# Design review: a helical minibinder for a Bacillaceae recombinase domain

The target was a resolvase/invertase-type recombinase catalytic domain-containing protein from Bacillaceae.

Target sequence: MAFKKLPYKKALVVDVNGNLGHVSDLTEEFSIDIYSVFEIEDEEYKEVRRNIGLTLNFRELLSENDVDVIVVNSISDFSNFEQLFSLVHFFTFIKFNIVFANERIDTGKKQSLFEVLQYVQSSFSKAG

Starting binder sequence: MRARRKLIRLFRRYDRVSRRQFRIFRRILEAIQEVRENGDDDDSDEELERYQRELRRLLEEYREDMEELSEEFDEILEELEEEER

Predicted structure:
């Protein structure tokens, strides 16, 4: 599904497995600046999600730097559902939308999580 | 101090919601997959439709739970800011 327009100006990129081709395509297409790239398996990033004080600091850091969206390359890059769900759960909690660049899904849209789970069903069915 | 204690409690609820919802979504996704693998008849189509409706319902509940957690987080942050004034 193609996006007609995206309202976002600056993104934090969460890198799942080193593949960022779709991130580059999306951010160039919609003129989104990249604030920083965080690896999903980075120990400091994982600790942010498990520690309330670090979560507060992280949310403040993003806000102070005018980050307004999280961009992820593809749903298919995730190694398992737990990894994907943890990411979605965390950013939903701190009120940041996630755009999945390959699938063109924005979690700020009403039906997006259902769409994400449909892709999960397709991907993990084939693996299993 | 008071705001900090509220924040710790909130984070415990956030963590509990995460674990509970993960298990629920995993179970229903596995059920859907099993129906798709084992059937291609009218009974399978009806069962799949029931699971898809349940998934939509669970996602609505999840969004409501997360909205409540997020709103409480914002309220606690406002309390922390007021304490700094």
């Amino acid at each position: 599904m193609a996006f007609k327009k995206l309202p976002y100006k600056k993104a934090l990129v969460v890198d799942v497995n080193g593949n960022l081709g779709h991130v580059s395509d999306l951010t160039e297409e919609f003129s989104i600046d990249i604030y920083s790239v965080f690896e999903i398996e980075d120990e400091e990033y994982k600790e942010v999600r498990r520690n309330i004080g670090l979560t507060l600091n992280f949310r403040e850091l993003l806000s102070e730097n005018d980050v307004d969206v999280i961009v992820v390359n593809s749903i298919s890059d995730f190694s398992n559902f737990e990894q994907l769900f943890s990411l979605v759960h965390f950013f939903t909690f701190i009120k940041f939308n996630i755009v999945f660049a390959n699938e063109r899904i924005d979690t700020g849209k009403k039906q997006s999580l259902f769409e994400v789970l449909q892709y999960v069903q397709s991907s993990f069915s084939k693996a299993g | 101090m008071r705001a900090r204690r509220k924040l710790i409690r909130l984070f415990r609820r956030y963590d509990r919601v995460s674990r509970r919802q993960f298990r629920i979504f995993r179970r229903i996704l596995e059920a859907i997959q099993e129906v798709r693998e084992n059937g291609d008849d009218d009974d399978s189509d009806e069962e799949l439709e029931r699971y898809q409706r349940e998934l939509r319902r669970l996602l609505e509940e999840y969004r409501e739970d997360m909205e409540e957690l997020s709103e409480e987080f914002d309220e606690i942050l406002e309390e922390l800011e007021e304490e700094e004034r």

All structures and changes in binding described here were computed, not measured.

## Leucine contacts along the two helices

The first variant put valine in place of binder Leu29 and alanine in place of Arg57. Leu29, on helix 1, lay against target Phe81, Leu117 and Gln121, while Arg57, on helix 2, had no lasting contact with the target. With this pair, the binder was predicted to bind far less readily than the baseline, which was the starting design. No reliable bound structure emerged. Valine is shorter than leucine and less suited to a helix, so it may have loosened the fit, although the loss of Arg57 could also have contributed.

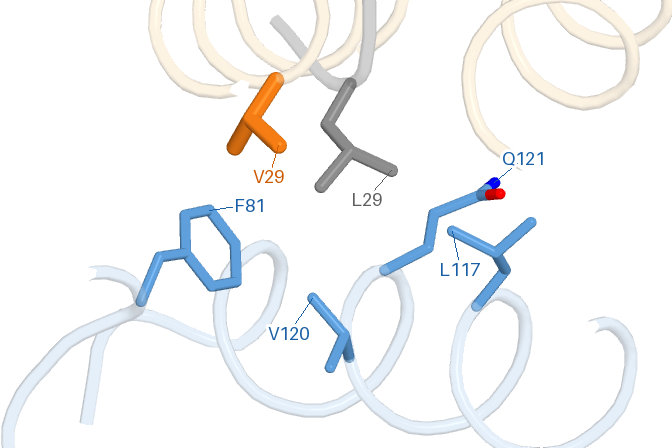
Valine in place of Leu29 near target Phe81, Leu117, Val120 and Gln121, with the old side chain in gray, the new one in orange and target residues in blue. Throughout, dashed lines are the polar contacts of just the one model drawn; a bond that most other predictions lack is treated as absent in the text.

The next variant placed valine at both Leu7 and Leu29. Leu7, near the start of helix 1, rested on target Ile52 and Leu56, well away from the Phe81 region that Leu29 covered. The predicted effect on binding was a large reduction. The complex could not be modelled with confidence. Valine at 29 was common to both variants so far, which made it a suspect, but it was never tested alone.

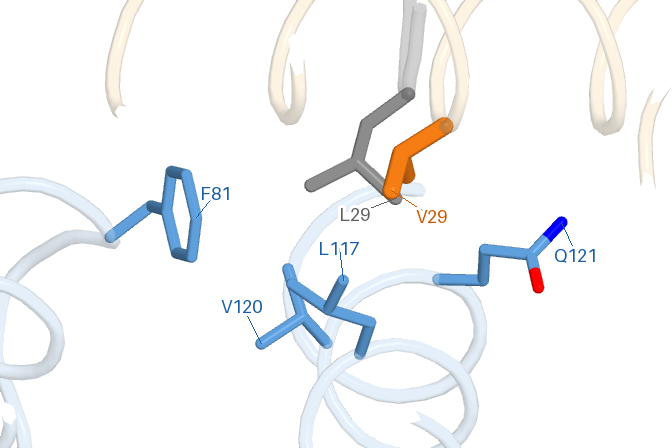
Valine in place of Leu29, shown with target Phe81, Leu117, Val120 and Gln121.

Phenylalanine in place of Leu7 was then paired with methionine in place of Leu59. Leu7 met target Ile52 and Leu56, and Leu59, on helix 2, sat against Leu113, Phe114 and Leu117. For this variant, computed binding was much lower, and its placement on the target was uncertain. Both substitutions kept nonpolar character, which suggested that shape mattered at one or both sites.

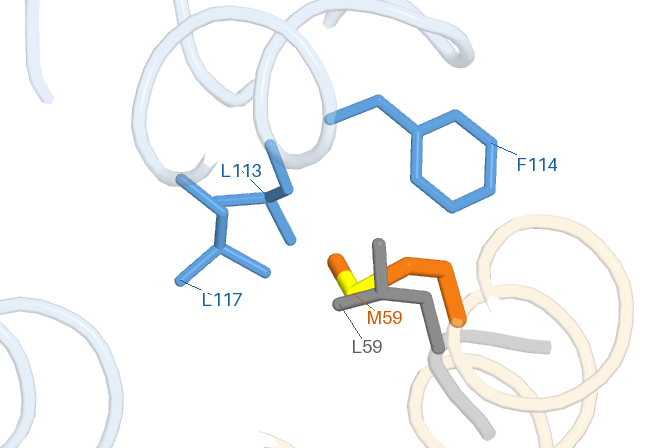
Methionine in place of Leu59 beside target Leu113, Phe114 and Leu117.

Another variant had isoleucine in place of Leu7, the partner of target Ile52 and Leu56, and valine in place of Ile32, which touched Gln121. Incorporating these was predicted to reduce affinity sharply. No dependable binding mode was found. Isoleucine branches closer to the backbone than leucine, and valine is a carbon shorter than isoleucine. Either might have disturbed a close fit, but the earlier contacts did not explain so large an effect.

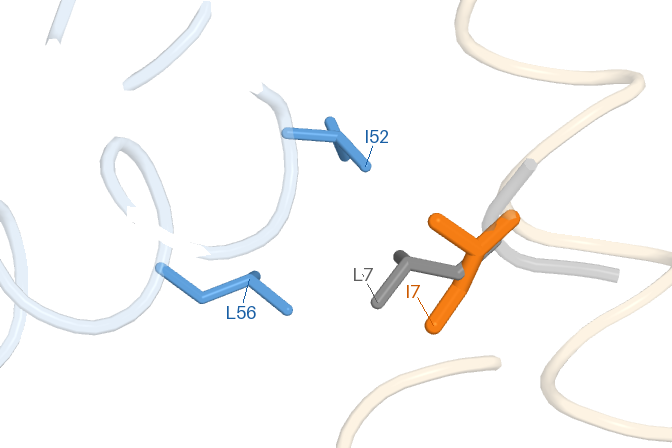
Isoleucine in place of Leu7 next to target Ile52 and Leu56.

## The surface around Phe81, Phe85 and Phe114

Glutamate in place of binder Phe22 replaced a helix 1 ring that lay on target Phe81, Glu82 and Phe85. The binder was predicted to bind about as readily as before, and the baseline was unchanged. Glu22 reached the same target residues, although binder Ser70 lost its hydrogen bond to the Thr92 backbone. An aromatic ring was apparently dispensable here, perhaps because glutamate's methylene groups could supply the packing while its charge faced solvent.

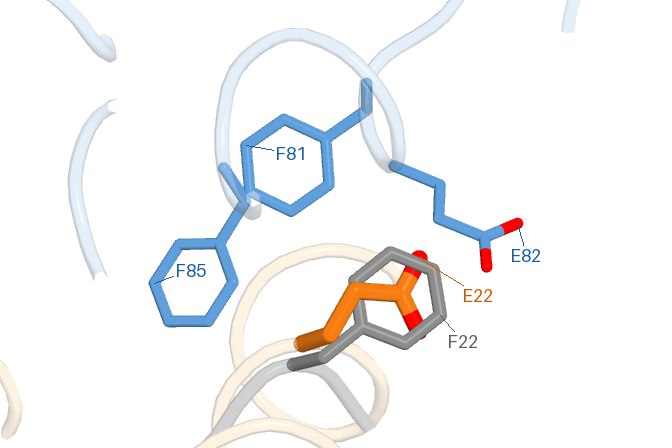
Glutamate in place of Phe22 with target Phe81, Glu82 and Phe85.

Tryptophan was next introduced in place of both Phe22 and Leu29. Both original residues touched target Phe81, with Phe22 also meeting Glu82 and Phe85, and Leu29 meeting Leu117 and Gln121. Judged against the baseline, the computed effect was a steep drop in binding. The prediction gave no trustworthy arrangement of the two proteins. Two bulky indole rings may have crowded the area around Phe81, though neither could be blamed individually.

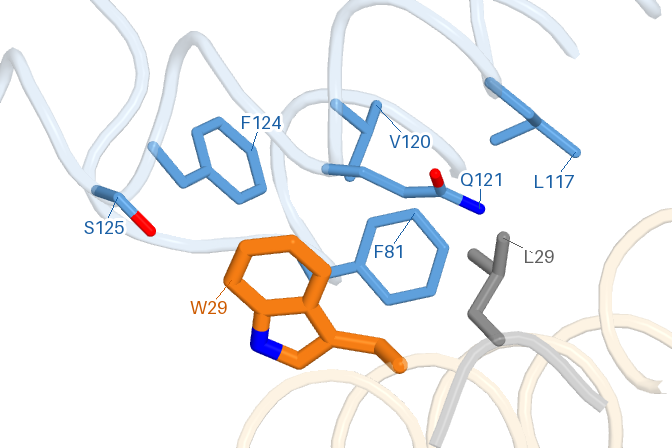
Tryptophan in place of Leu29 among target Phe81, Leu117, Val120, Gln121, Phe124 and Ser125.

Histidine in place of Phe22 offered a smaller, polar ring at the site facing target Phe81, Glu82 and Phe85. For this substitution, predicted binding was lower. His22 retained Glu82 and Phe85 but no longer reached Phe81. Elsewhere, binder Phe11 lost contact with target Asn51, and binder Tyr62 with Phe85. Since glutamate had been tolerated and had kept the Phe81 contact, reach seemed a likelier explanation than polarity.

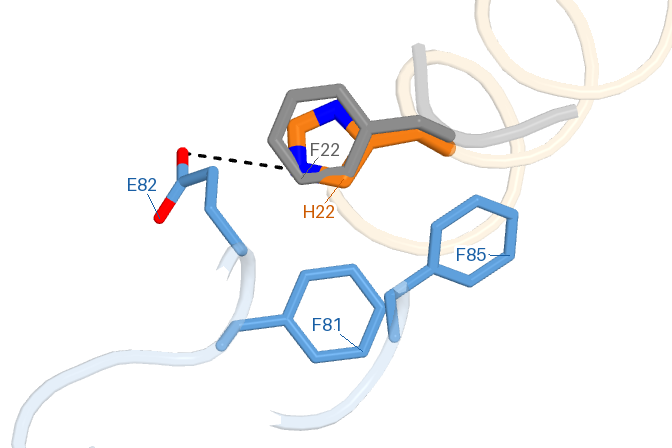
Histidine in place of Phe22, drawn with target Phe81, Glu82 and Phe85.

Glutamate in place of binder Arg56 reversed the charge of a helix 2 residue that leaned on target Phe114. This was expected to reduce affinity. Glu56 still touched Phe114, but binder Gln21 parted from Phe85 and binder Arg26 from Phe81. Arginine can interact favorably with the face of an aromatic ring, as a carboxylate cannot, and the distant losses suggested a small shift of the whole binder.

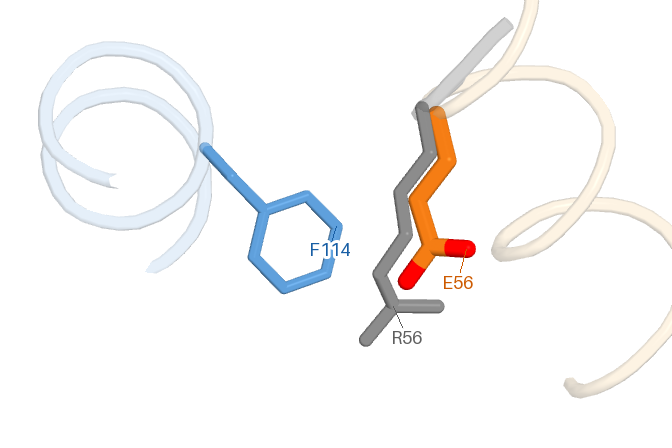
Glutamate in place of Arg56 beside target Phe114.

## The region of His89, Phe93 and Lys95

Histidine in place of binder Tyr14 altered a helix 1 residue that nestled against target His89, Phe90 and Phe93 and made a backbone hydrogen bond with His89. The binder was predicted to bind much less readily, with no well-defined bound position. This single substitution marked position 14 as important. The smaller, more polar imidazole probably could not cover the aromatic cluster as tyrosine did.

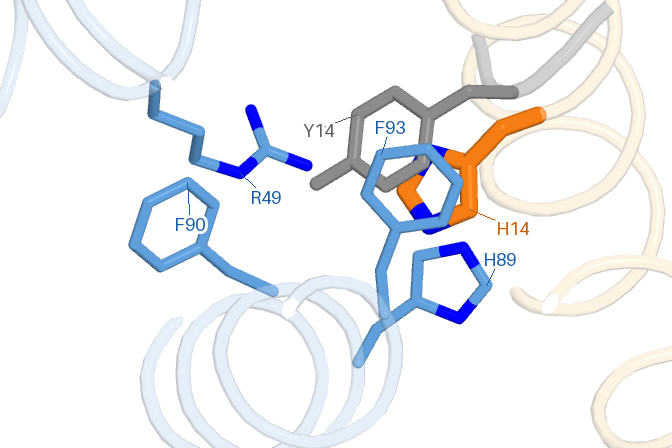
Histidine in place of Tyr14 near target Arg49, His89, Phe90 and Phe93.

The following variant combined arginine in place of Val17, which touched target His89, with proline in place of Leu69, which touched Phe93 from helix 2. The modelled effect on binding was a large reduction, and the complex was left unresolved. Proline lacks the amide hydrogen needed within a helix and may have kinked helix 2. A long, charged arginine beside His89 could also have been responsible.

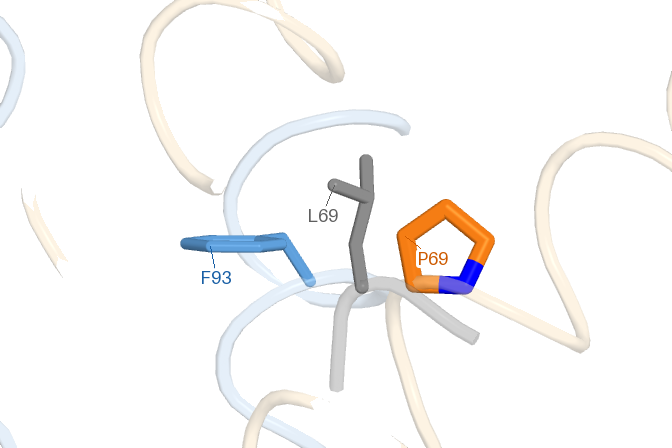
Proline in place of Leu69 next to target Phe93.

Proline in place of binder Asp74 removed a helix 2 carboxylate that formed salt bridges with target Arg59 and Lys95. For this variant, predicted binding was far lower. No credible complex was obtained. The loss of charge pairing and distortion of the helix were both plausible causes, and proline could not distinguish between them.

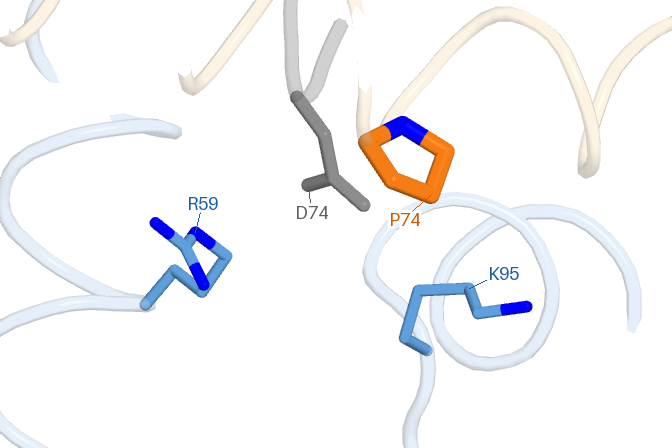
Proline in place of Asp74 with target Arg59 and Lys95.

Asparagine was then placed at both Arg26 and Ser70. Binder Arg26 lay against target Phe81, while Ser70 hydrogen-bonded to the backbone of Thr92 and Phe93 and touched Lys95. Incorporating the pair was predicted to raise affinity, and both substitutions entered the baseline. Asn70 preserved serine's interactions, Asn26 only grazed Phe81 and Ala127, and binder Leu69 lost contact with Phe93. The asparagine amide may have suited the target backbone better, but the contacts showed no clear gain and neither substitution was isolated.

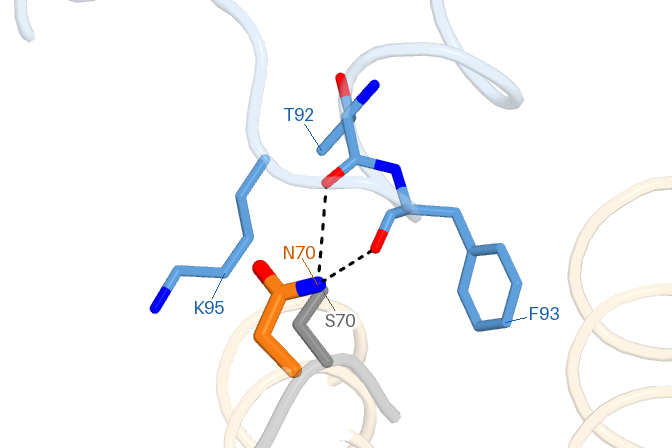
Asparagine in place of Ser70 beside target Thr92, Phe93 and Lys95.

## The periphery of helix 1

On the new baseline, glutamate in place of Ile8 was combined with leucine in place of Asp15. Neither original binder residue touched the target consistently. The binder was now predicted to bind more readily, and both substitutions were carried forward. The new residues also stayed clear of the target, and binder Phe73 lost contact with target Arg59, so the contacts did not account for the gain. Helix 1 may have become more stable, since leucine favors helices more than aspartate does and Glu8 could pair with nearby binder arginines.

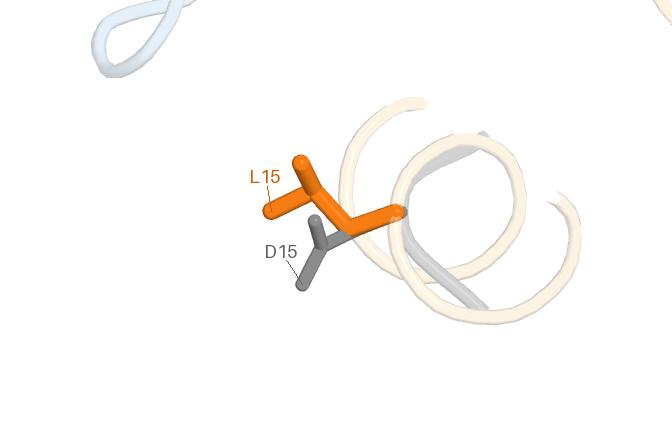
Leucine in place of Asp15, with no target residue close enough to be drawn.

Histidine in place of binder Gln21 changed a residue that rested on target Phe85. Relative to the updated baseline, the computed effect was an improvement, and His21 was kept. It merely brushed Phe85, and a backbone hydrogen bond between binder Ser18 and target His89, present in the baseline, disappeared. The gain belonged to this substitution, but the contacts offered no explanation for it.

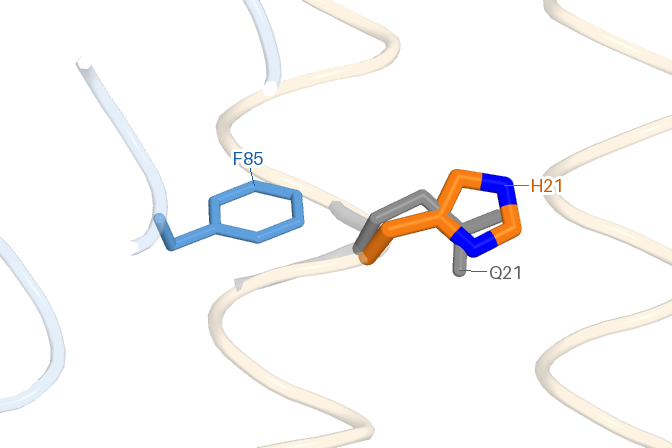
Histidine in place of Gln21 near target Phe85.

## Helix 2 at the Leu113 patch

Lysine in place of binder Leu59 put a charge where leucine had met target Leu113, Phe114 and Leu117. For this variant, predicted binding was much lower, and the baseline stood. No convincing bound structure was produced. Pressing a charged amine into this nonpolar patch would probably have cost hydration with little in return.

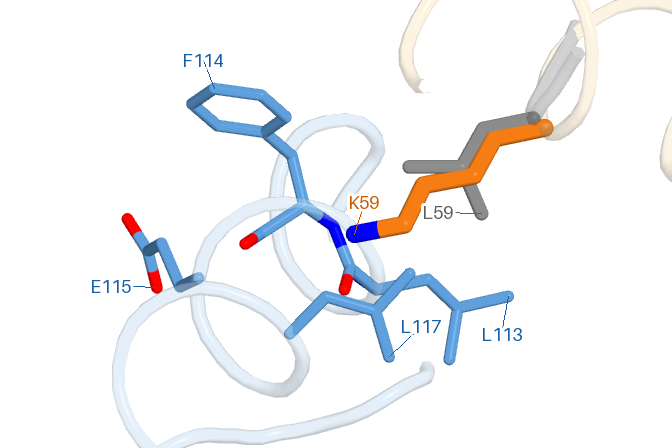
Lysine in place of Leu59, laid onto the earlier design's pose, with target Leu113, Phe114, Glu115 and Leu117.

Lysine in place of Leu59 was also tried with tyrosine in place of Arg63. In the baseline, Leu59 covered target Leu113, Phe114 and Leu117, and Arg63 only skimmed Lys110. Incorporating both was predicted to reduce affinity greatly. Lys59 hydrogen-bonded to the Lys110 backbone and kept Phe114 but left Leu113 and Leu117, while Tyr63 made only glancing contact with Thr107, Lys109, Gln111, Ser112 and Leu113. Binder Arg36 and Gln52 lost their hydrogen bonds to Gln121, and Leu55 lost contact with Leu117. The new polar contact apparently could not replace leucine's packing.

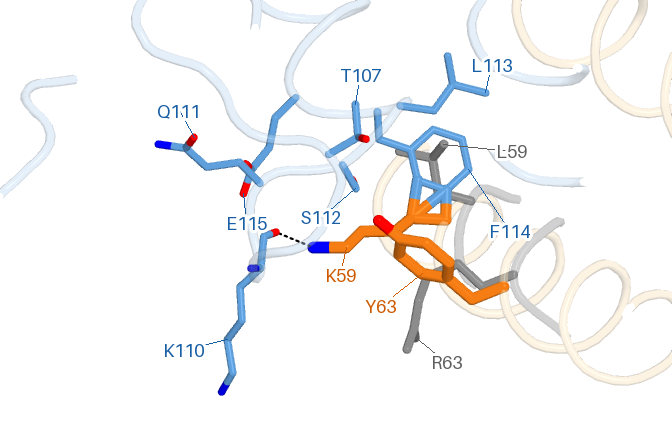
Lysine in place of Leu59 and tyrosine in place of Arg63, with target Thr107, Lys110, Gln111, Ser112, Leu113, Phe114 and Glu115.

## The resulting design and the target's preferences

The best design carried Glu8, Leu15, His21, Asn26 and Asn70. It was predicted to bind far better than the starting binder, with a confidently modelled interface.

Final binder sequence: MRARRKLERLFRRYLRVSRRHFRIFNRILEAIQEVRENGDDDDSDEELERYQRELRRLLEEYREDMEELNEEFDEILEELEEEER

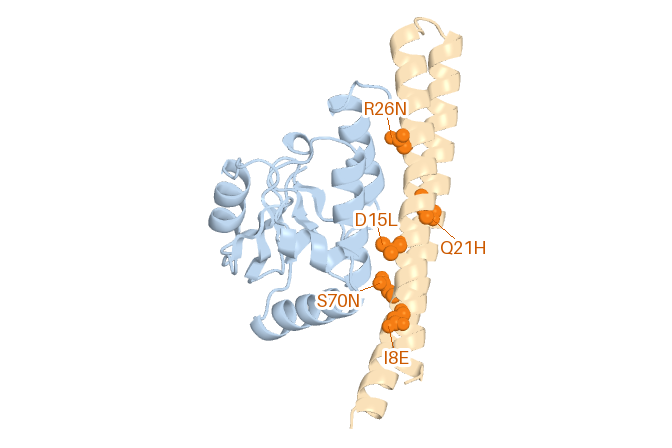
The whole final complex, with the target in pale blue, the binder in pale orange and side chains that differ from the start as orange spheres.

The predictions favored keeping the nonpolar core and varying its periphery. The clearest preferences were for a large aromatic such as Tyr14 against target His89, Phe90 and Phe93, and for Leu59 against Leu113, Phe114 and Leu117. Binder Phe11, Phe25, Leu55, Tyr62, Met66 and Phe73 extended this core but were not varied. Leucine remained the safest choice at 7 and 29, though their replacements were tested only in pairs.

Around the core, the predictions favored arginine over glutamate at 56, histidine over glutamine at 21, and a side chain at 22 that reached target Phe81. Polar contacts in the best design came from Asn70 at the Thr92 and Phe93 backbone, Asp74 at target Arg59 and Lys95, and Arg36 and Gln52 at Gln121. The predictions argued against lysine at 59, histidine at 14 or 22, paired tryptophans at 22 and 29, and proline within helix 2.